A binder for this site on a cytotoxin from Eubacteriales has to deal with charge and grease side by side. The helices and neighbouring strand carry many lysines and arginines, interspersed with glutamates, aromatic rings and leucines, and any charged group that gets covered gives up some of its contact with water.

Target sequence: MRFERTERFKRAYLKLDEQKRQALKKALRLMSTDINHPSIRVKKVQGTKDVWEARASAGLRLTFTWVGDLIILRNCGEHDKTLKRC

Starting nanobody (VHH): QVQLQESGGGLVQPGGSLRLSCAASGFTFSDSMMSWVRQAPGEGREWVSDIKPDGSYTFYADSVKGRFTIARDNVKNTLYLLMDSLKSDDTAVYYCARQESDLDFGIEDFKHWGQGTQVTVSS

Structure prediction before any mutation:
């Protein structure tokens, strides 16, 4: 499992406090070993072609596209805000 | 062992230009995403720019976008930062850093740093 990120993801990540950054990193490490881990709650975002959502912690989400073994990180942050700009 | 050595800093007037270099050894430079980071006096470190291993994409902090250009030479194993239209706010020690994992998004994740090169913009 390989990761790339968009500029939007990078900017959103840098606005998170340290605790949220660590939670997001833990979720990404879990995704790299077991994308179906129940704590991550990976699901497709309704109304999109190829956008997926994962849970990093209560209220903290990330979005991505998924092609083979490549995950392209698109956005992260509060649940509603992240889905508005997925 | 991983070694990063920055150079090219100096004293420059506002509106001036500098080119920073970072010589890299001890790893496969062409496989690594590389970053510039700076630290102004009395402040924490601030991410400046990233460049993909093949140079295909570059990323910039809003504070430098349009004025700074990151570049790399994978034959010479050298990272560059071309700084134009320098301002007093650009005064800082500039570091190059290697991203060892594709999950190294923030400064807290970087394990290998150069010694830094001082850039001083004096009005």
């Amino acid at each position: 499992m390989r990761f790339e990120r968009t500029e939007r993801f990078k900017r959103a990540y840098l606005k998170l406090d340290e605790q949220k950054r660590q939670a997001l990193k833990k979720a990404l490490r879990l995704m790299s070993t077991d994308i179906n881990h129940p704590s991550i709650r990976v699901k497709k975002v309704q109304g999109t072609k190829d956008v997926w959502e994962a849970r990093a912690s209560a209220g903290l989400r990330l979005t991505f596209t998924w092609v083979g073994d490549l995950i392209i990180l698109r956005n992260c942050g509060e649940h509603d805000k992240t889905l508005k700009r997925c | 062992q991983v070694q990063l050595q920055e150079s090219g800093g100096g004293l420059v007037q506002p509106g001036g230009s500098l080119r920073l270099s970072c010589a890299a050894s001890g790893f496969t430079f062409s496989d690594s995403m590389m970053s510039w980071v700076r630290q102004a006096p009395g402040e924490g470190r601030e991410w400046v720019s990233d460049i993909k291993p093949d140079g295909s994409y570059t990323f910039y902090a809003d504070s430098v976008k349009g004025r700074f250009t990151i570049a790399r030479d994978n034959v010479k194993n050298t990272l560059y930062l071309l700084m134009d239209s320098l301002k007093s706010d650009d005064t800082a020690v500039y570091y190059c850093a290697r991203q060892e994992s594709d999950l190294d998004f923030g400064i807290e994740d970087f394990k290998h740093w150069g010694q830094g090169t001082q850039v001083t913009v004096s009005s």

Residues are numbered sequentially along each chain, not by an antibody scheme. Nothing here is measured; every structure and outcome is a prediction. The baseline is the best design so far, initially the starting nanobody.

The first design changes binder Asp102 to Val in CDR3. The aspartate lies against target Phe3 and hydrogen-bonds to its backbone. With valine, the binder likely ranks far below the baseline. No reliable bound structure emerges, but valine's side chain cannot accept a hydrogen bond, which may leave the target's strand without a polar partner.

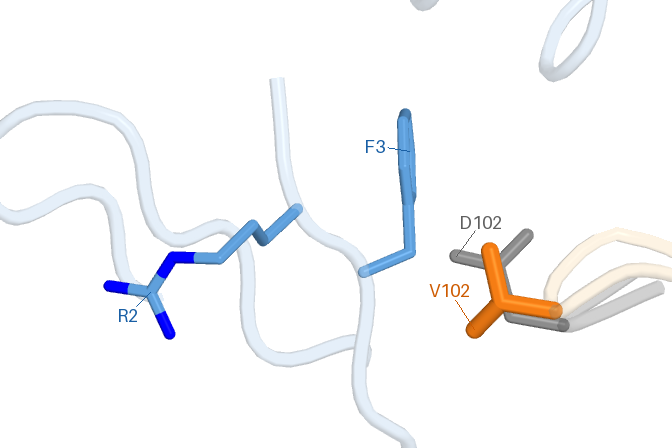
Asp102 to Val, with the old side chain in gray, the new one in orange, and target Arg2 and Phe3 in blue. In every panel, a dashed line is a polar contact in that particular model; the description keeps to bonds found in a majority of the models.

Binder Asp102 to Glu lengthens the side chain that meets the backbone of target Phe3 while keeping its charge. Following this edit, the binder is predicted to bind less tightly. Its placement is uncertain. Charge alone appears insufficient, and the extra methylene may carry the carboxylate past its partner.

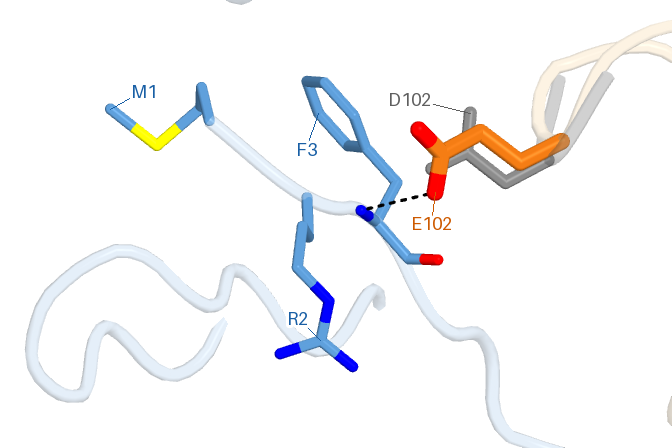
Asp102 to Glu beside target Met1, Arg2 and Phe3.

The binder is next changed by Glu108 to Phe, in CDR3, where the glutamate hydrogen-bonds to target Tyr13 and forms a salt bridge with Arg21. The computed consequence is impaired binding. New contacts cannot be assigned with confidence, but a phenyl ring can make neither polar interaction, which probably accounts for the loss.

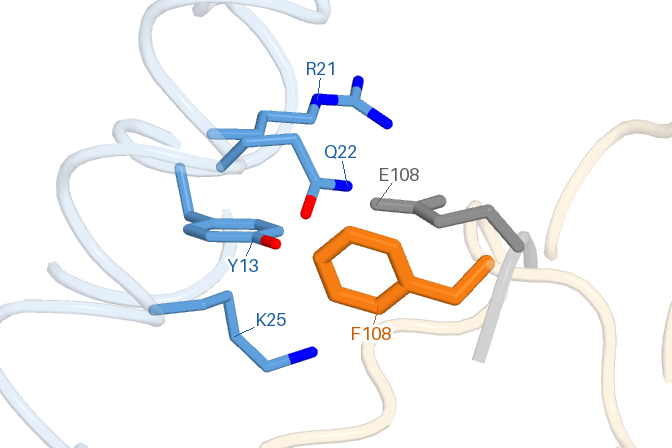
Glu108 to Phe, laid onto the baseline pose, with target Tyr13, Arg21, Gln22 and Lys25.

Binder Phe59 to Ser in CDR2 comes paired with Phe105 to Leu in CDR3. Phe59 rests against target Glu7, while Phe105 sits among target Arg5, Phe9, Tyr13, Lys25, Leu28 and Leu73 and makes a backbone hydrogen bond with Lys10. The resulting design is modelled as a looser binder than the baseline.

Ser59 now hydrogen-bonds to target Lys10. Leu105 still touches Arg5, Phe9, Tyr13 and Leu28 but no longer reaches Lys25 or Leu73, and its backbone hydrogen bond moves to Arg5. Elsewhere, binder Leu103, Glu108 and Asp109 gain contacts with target Arg29, Arg21 and Tyr13, respectively, while binder Met33, Trp47 and Tyr60 lose theirs with Arg5, Leu14 and Arg11. Leucine may underfill the pocket, though the effects of the two edits cannot be separated.

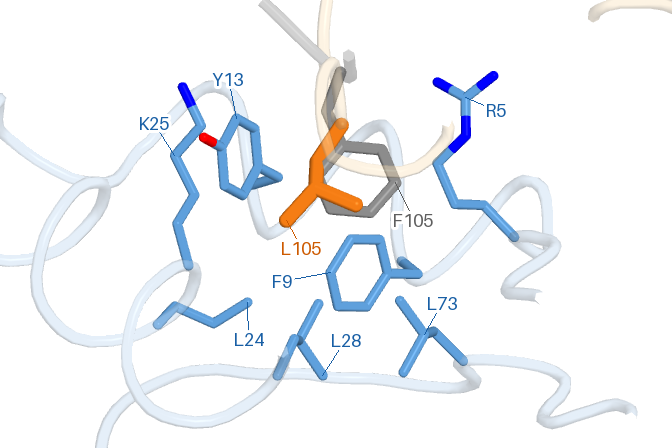
Phe105 to Leu among target Arg5, Phe9, Tyr13, Leu24, Lys25, Leu28 and Leu73.

Binder Asp102 to Met puts a flexible, uncharged chain in place of the hydrogen-bond partner of target Phe3. This variant's predicted binding underperforms the baseline. No trustworthy pose is available, but the result again suggests that the strand prefers a short, polar side chain.

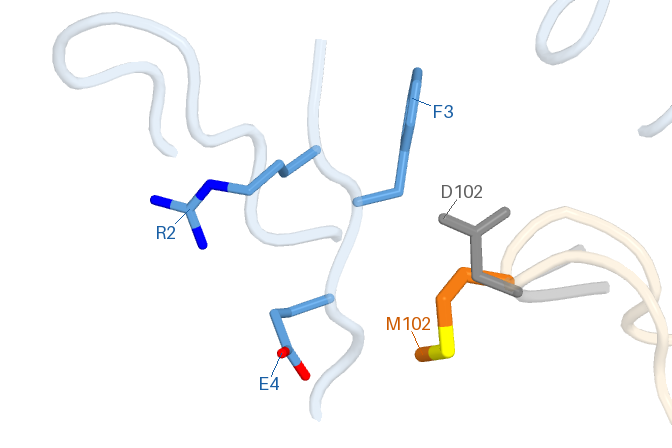
Asp102 to Met near target Arg2, Phe3 and Glu4.

Another design combines binder Phe105 to Leu with Asp109 to Arg, both in CDR3. The ring occupies the pocket by target Phe9 and Tyr13, and the aspartate forms a salt bridge with target Lys25. With both edits, the binder likely ranks far below the baseline. The complex is poorly defined. Arginine may repel Lys25 and compound any loss of packing, although its effect is not isolated.

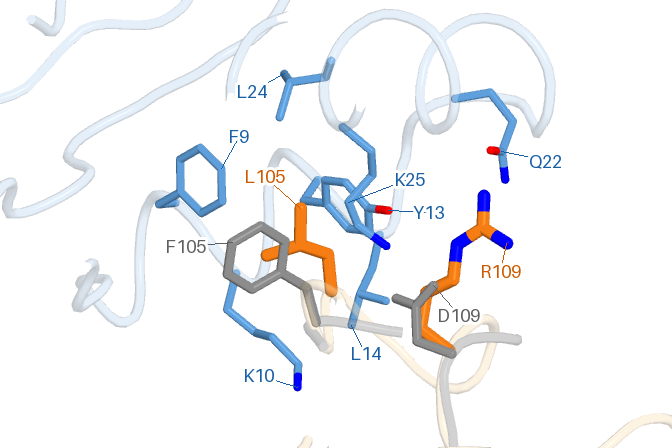
Phe105 to Leu and Asp109 to Arg, laid onto the baseline pose, with target residues including Phe9, Tyr13 and Lys25.

Binder Lys52 to Arg in CDR2 and Asp109 to Phe alter the salt-bridge partners of target Glu4 and Lys25, respectively. Following these edits, the binder is expected to bind far less tightly. There is no dependable structure to inspect. Arginine keeps its position's charge whereas phenylalanine does not, so the Lys25 pairing is the more obvious suspect, but either edit could contribute.

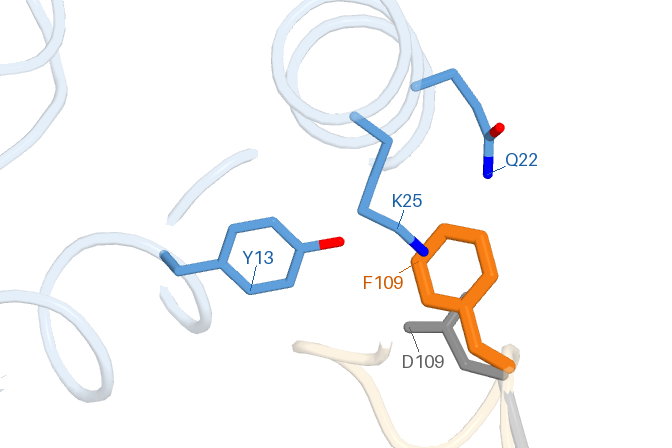
Asp109 to Phe, laid onto the baseline pose, with target Tyr13, Gln22 and Lys25.

In CDR1, the binder is changed by Met33 to Asp, at a residue that leans on target Arg5. What follows is a large predicted impairment. An acid beside an arginine looks attractive, but no credible pose supports a salt bridge. Aspartate may be too short to replace the methionine's packing, and costly to strip of water.

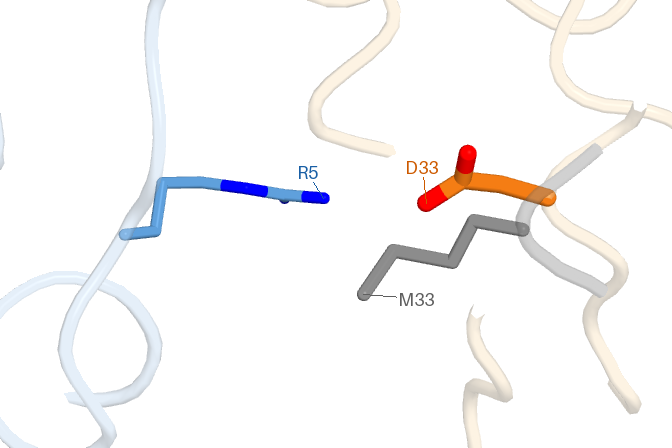
Met33 to Asp beside target Arg5.

Binder Asp102 to Leu and Asp104 to Glu are evaluated together in CDR3. Asp102 bonds to the backbone of target Phe3, whereas Asp104 only grazes Arg5. The result is computed to be a much looser binder than the baseline. Its contacts are unresolved. Losing the Phe3 hydrogen bond would fit the other edits at 102, though a cost from Glu104 cannot be excluded.

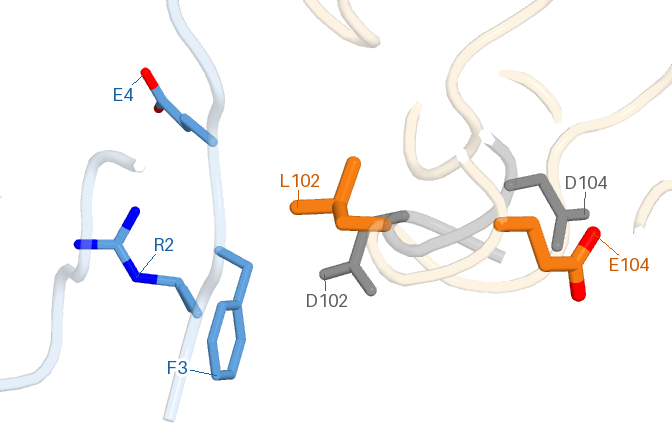
Asp102 to Leu and Asp104 to Glu near target Arg2, Phe3 and Glu4.

Binder Leu103 to Lys changes a CDR3 residue that nestles against target Phe3 and Leu28 and makes a backbone hydrogen bond with Lys25. The variant's modelled binding falls far short of the baseline. It has no clear bound arrangement. Lysine presumably suits this nonpolar patch poorly, especially with target Lys25 and Arg29 nearby.

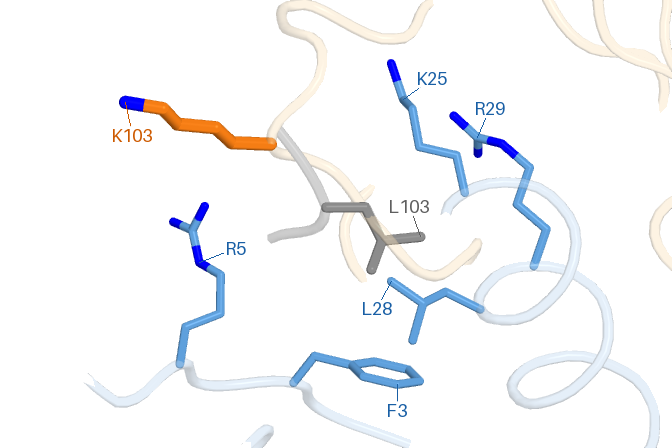
Leu103 to Lys with target Phe3, Arg5, Lys25, Leu28 and Arg29.

Binder Asp50 to Ala trims a CDR2 side chain that forms salt bridges with target Arg5 and Lys10. With alanine, the binder likely ranks far below the baseline. The geometry is uncertain, but the edit plausibly leaves positive charge at the interface uncompensated.

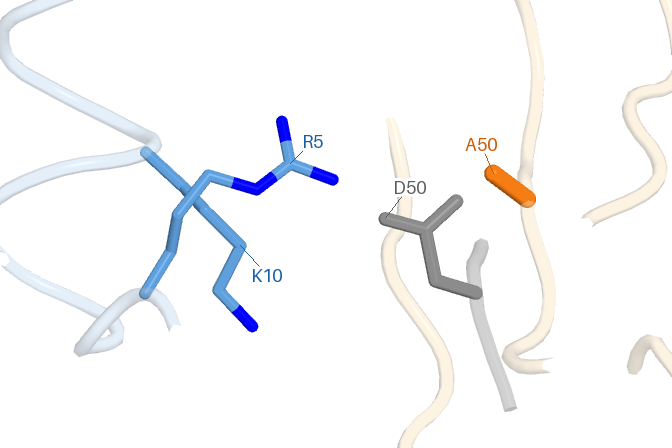
Asp50 to Ala with target Arg5 and Lys10.

Binder Phe59 to Glu is joined by Asp102 to Met, replacing the ring against target Glu7 and the acid bonded to target Phe3. After these edits, much weaker binding is predicted. No pose can be trusted. Since Met102 alone carries a smaller penalty, Glu59 probably adds to the damage, perhaps through lost packing or repulsion from Glu7.

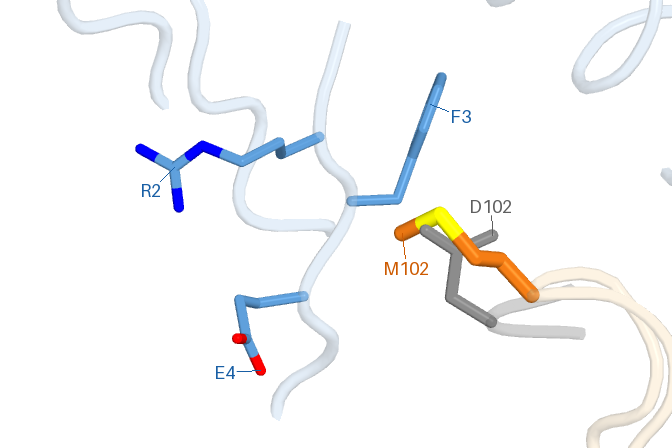
Asp102 to Met in the paired design, with target Arg2, Phe3 and Glu4.

The binder is changed by Leu103 to Val, which keeps a hydrocarbon at the position touching target Phe3 and Leu28. The expected effect on binding is severe impairment. Although the new contacts are unknown, valine may be too short to span the patch. Taken with the lysine design, this suggests that both reach and nonpolar character matter.

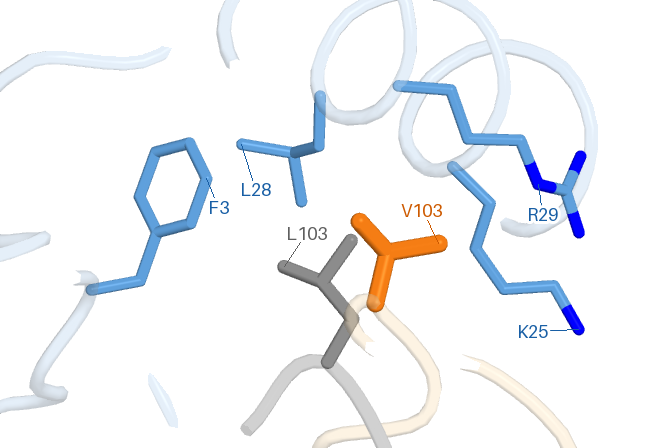
Leu103 to Val with target Phe3, Lys25, Leu28 and Arg29.

Binder Pro53 to Ala concerns a CDR2 residue with no persistent contact with the target. The resulting design is predicted to be a tighter binder than the baseline, and becomes the new baseline. Alanine makes no lasting contact either, so the contacts do not explain the gain. Removing proline's backbone constraint might let the loop settle more favorably.

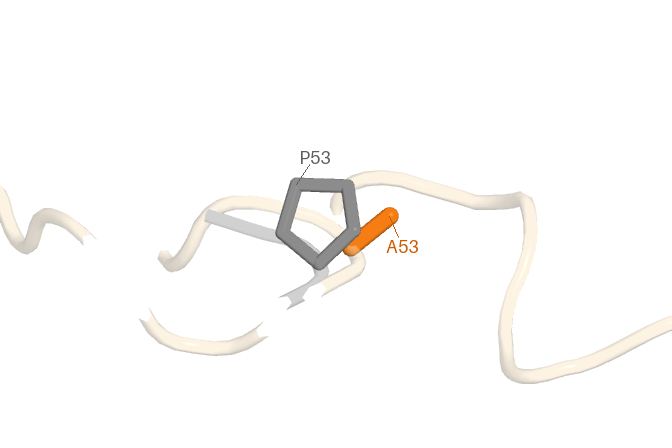
Pro53 to Ala, with no target residue close enough to be drawn.

With Ala53 in place, binder Gly55 to Ser in CDR2 is combined with Phe110 to Ile in CDR3. Neither original residue consistently touches the target. This variant's computed binding far outperforms the baseline, and both edits are carried forward.

The new residues also lack steady target contacts, but the interface shifts. Binder Tyr57 now lies against target Arg5 and Thr6, and binder Phe59 against Lys10, while binder Asp50 loses its salt bridge to Arg5. The edits may reseat the loops and bring the CDR2 rings closer to the target, though neither can be credited alone.

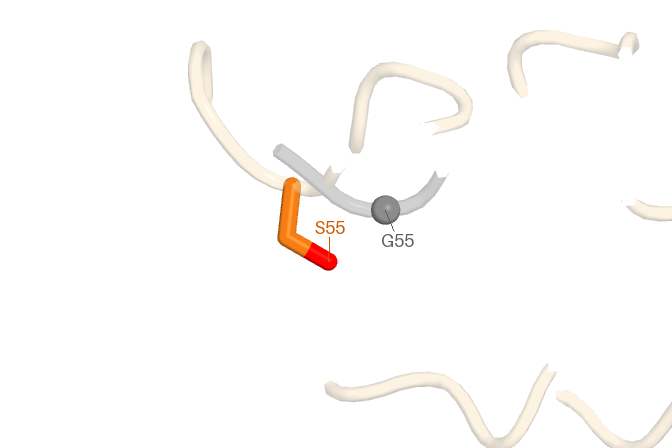
Gly55 to Ser, with no target residue near enough to appear.

Binder Tyr57 to Gln and Phe59 to His make both of those positions more polar. In the current baseline, Tyr57 covers target Arg5, Thr6 and Glu7, and Phe59 meets Glu7, Lys10, Arg11 and Leu14. With this pair, the binder likely ranks far below the baseline. No convincing complex is obtained. The smaller side chains may cover the target's surface less well, with each edit's share unknown.

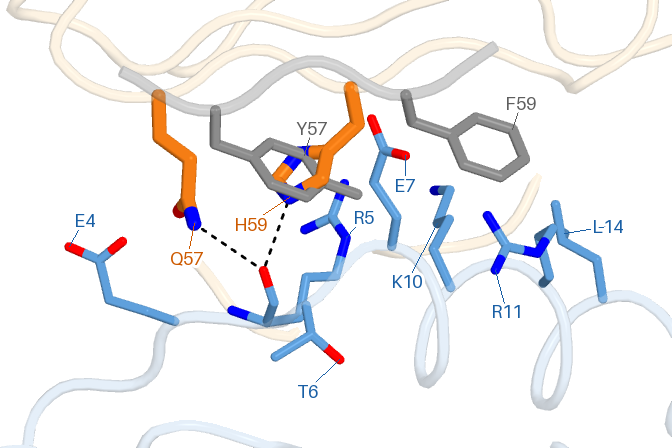
Tyr57 to Gln and Phe59 to His with target residues including Arg5, Thr6, Glu7, Lys10, Arg11 and Leu14.

Binder Leu103 to Arg places a long cation at the position that contacts target Phe3, Leu28 and Lys25. Following this edit, the binder is predicted to bind far less tightly, and the baseline stands. The nanobody adopts a different pose, with Arg103 against target Leu14. As with lysine, a positive charge seems poorly suited to the patch that leucine fills.

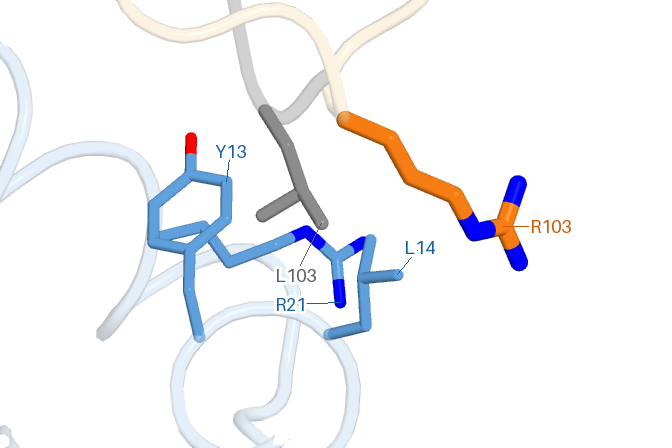
Leu103 to Arg, with the old binder laid onto the new pose, near target Tyr13, Leu14 and Arg21.

The best design overall carries Pro53 to Ala, Gly55 to Ser and Phe110 to Ile. Its predicted binding is far better than that of the start, and its interface is modelled with moderate confidence.

Final sequence: QVQLQESGGGLVQPGGSLRLSCAASGFTFSDSMMSWVRQAPGEGREWVSDIKADSSYTFYADSVKGRFTIARDNVKNTLYLLMDSLKSDDTAVYYCARQESDLDFGIEDIKHWGQGTQVTVSS

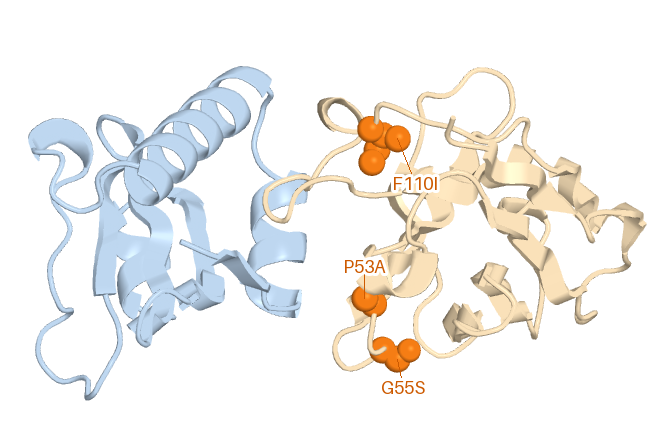
The whole final complex, with the target in pale blue, the binder in pale orange and the side chains that differ from the start as orange spheres.

The predictions favor a binder with well-fitted nonpolar side chains bordered by acids. In CDR3, that means a large ring at 105 for the pocket around target Phe9, Tyr13 and Leu73, leucine at 103 for Phe3 and Leu28, and the short carboxylate of aspartate at 102 for the Phe3 backbone. Binder Asp50, Glu108 and Asp109 pair with target Lys10, Arg21 and Lys25, and binder Lys52 pairs with target Glu4. Binder Met33 and the aromatic Tyr57 and Phe59 cover target Arg5 and the loop and helix that follow it. The evidence for positions 52, 57, 59, 105 and 109 comes only from paired edits.

The predictions disfavor removing those acids, lengthening the one at 102, adding one at 33, shrinking the aromatic residues, or making 103 shorter or positively charged. They favor keeping the contacting side chains and adjusting nearby loop positions, with alanine at 53 and, together, serine at 55 and isoleucine at 110.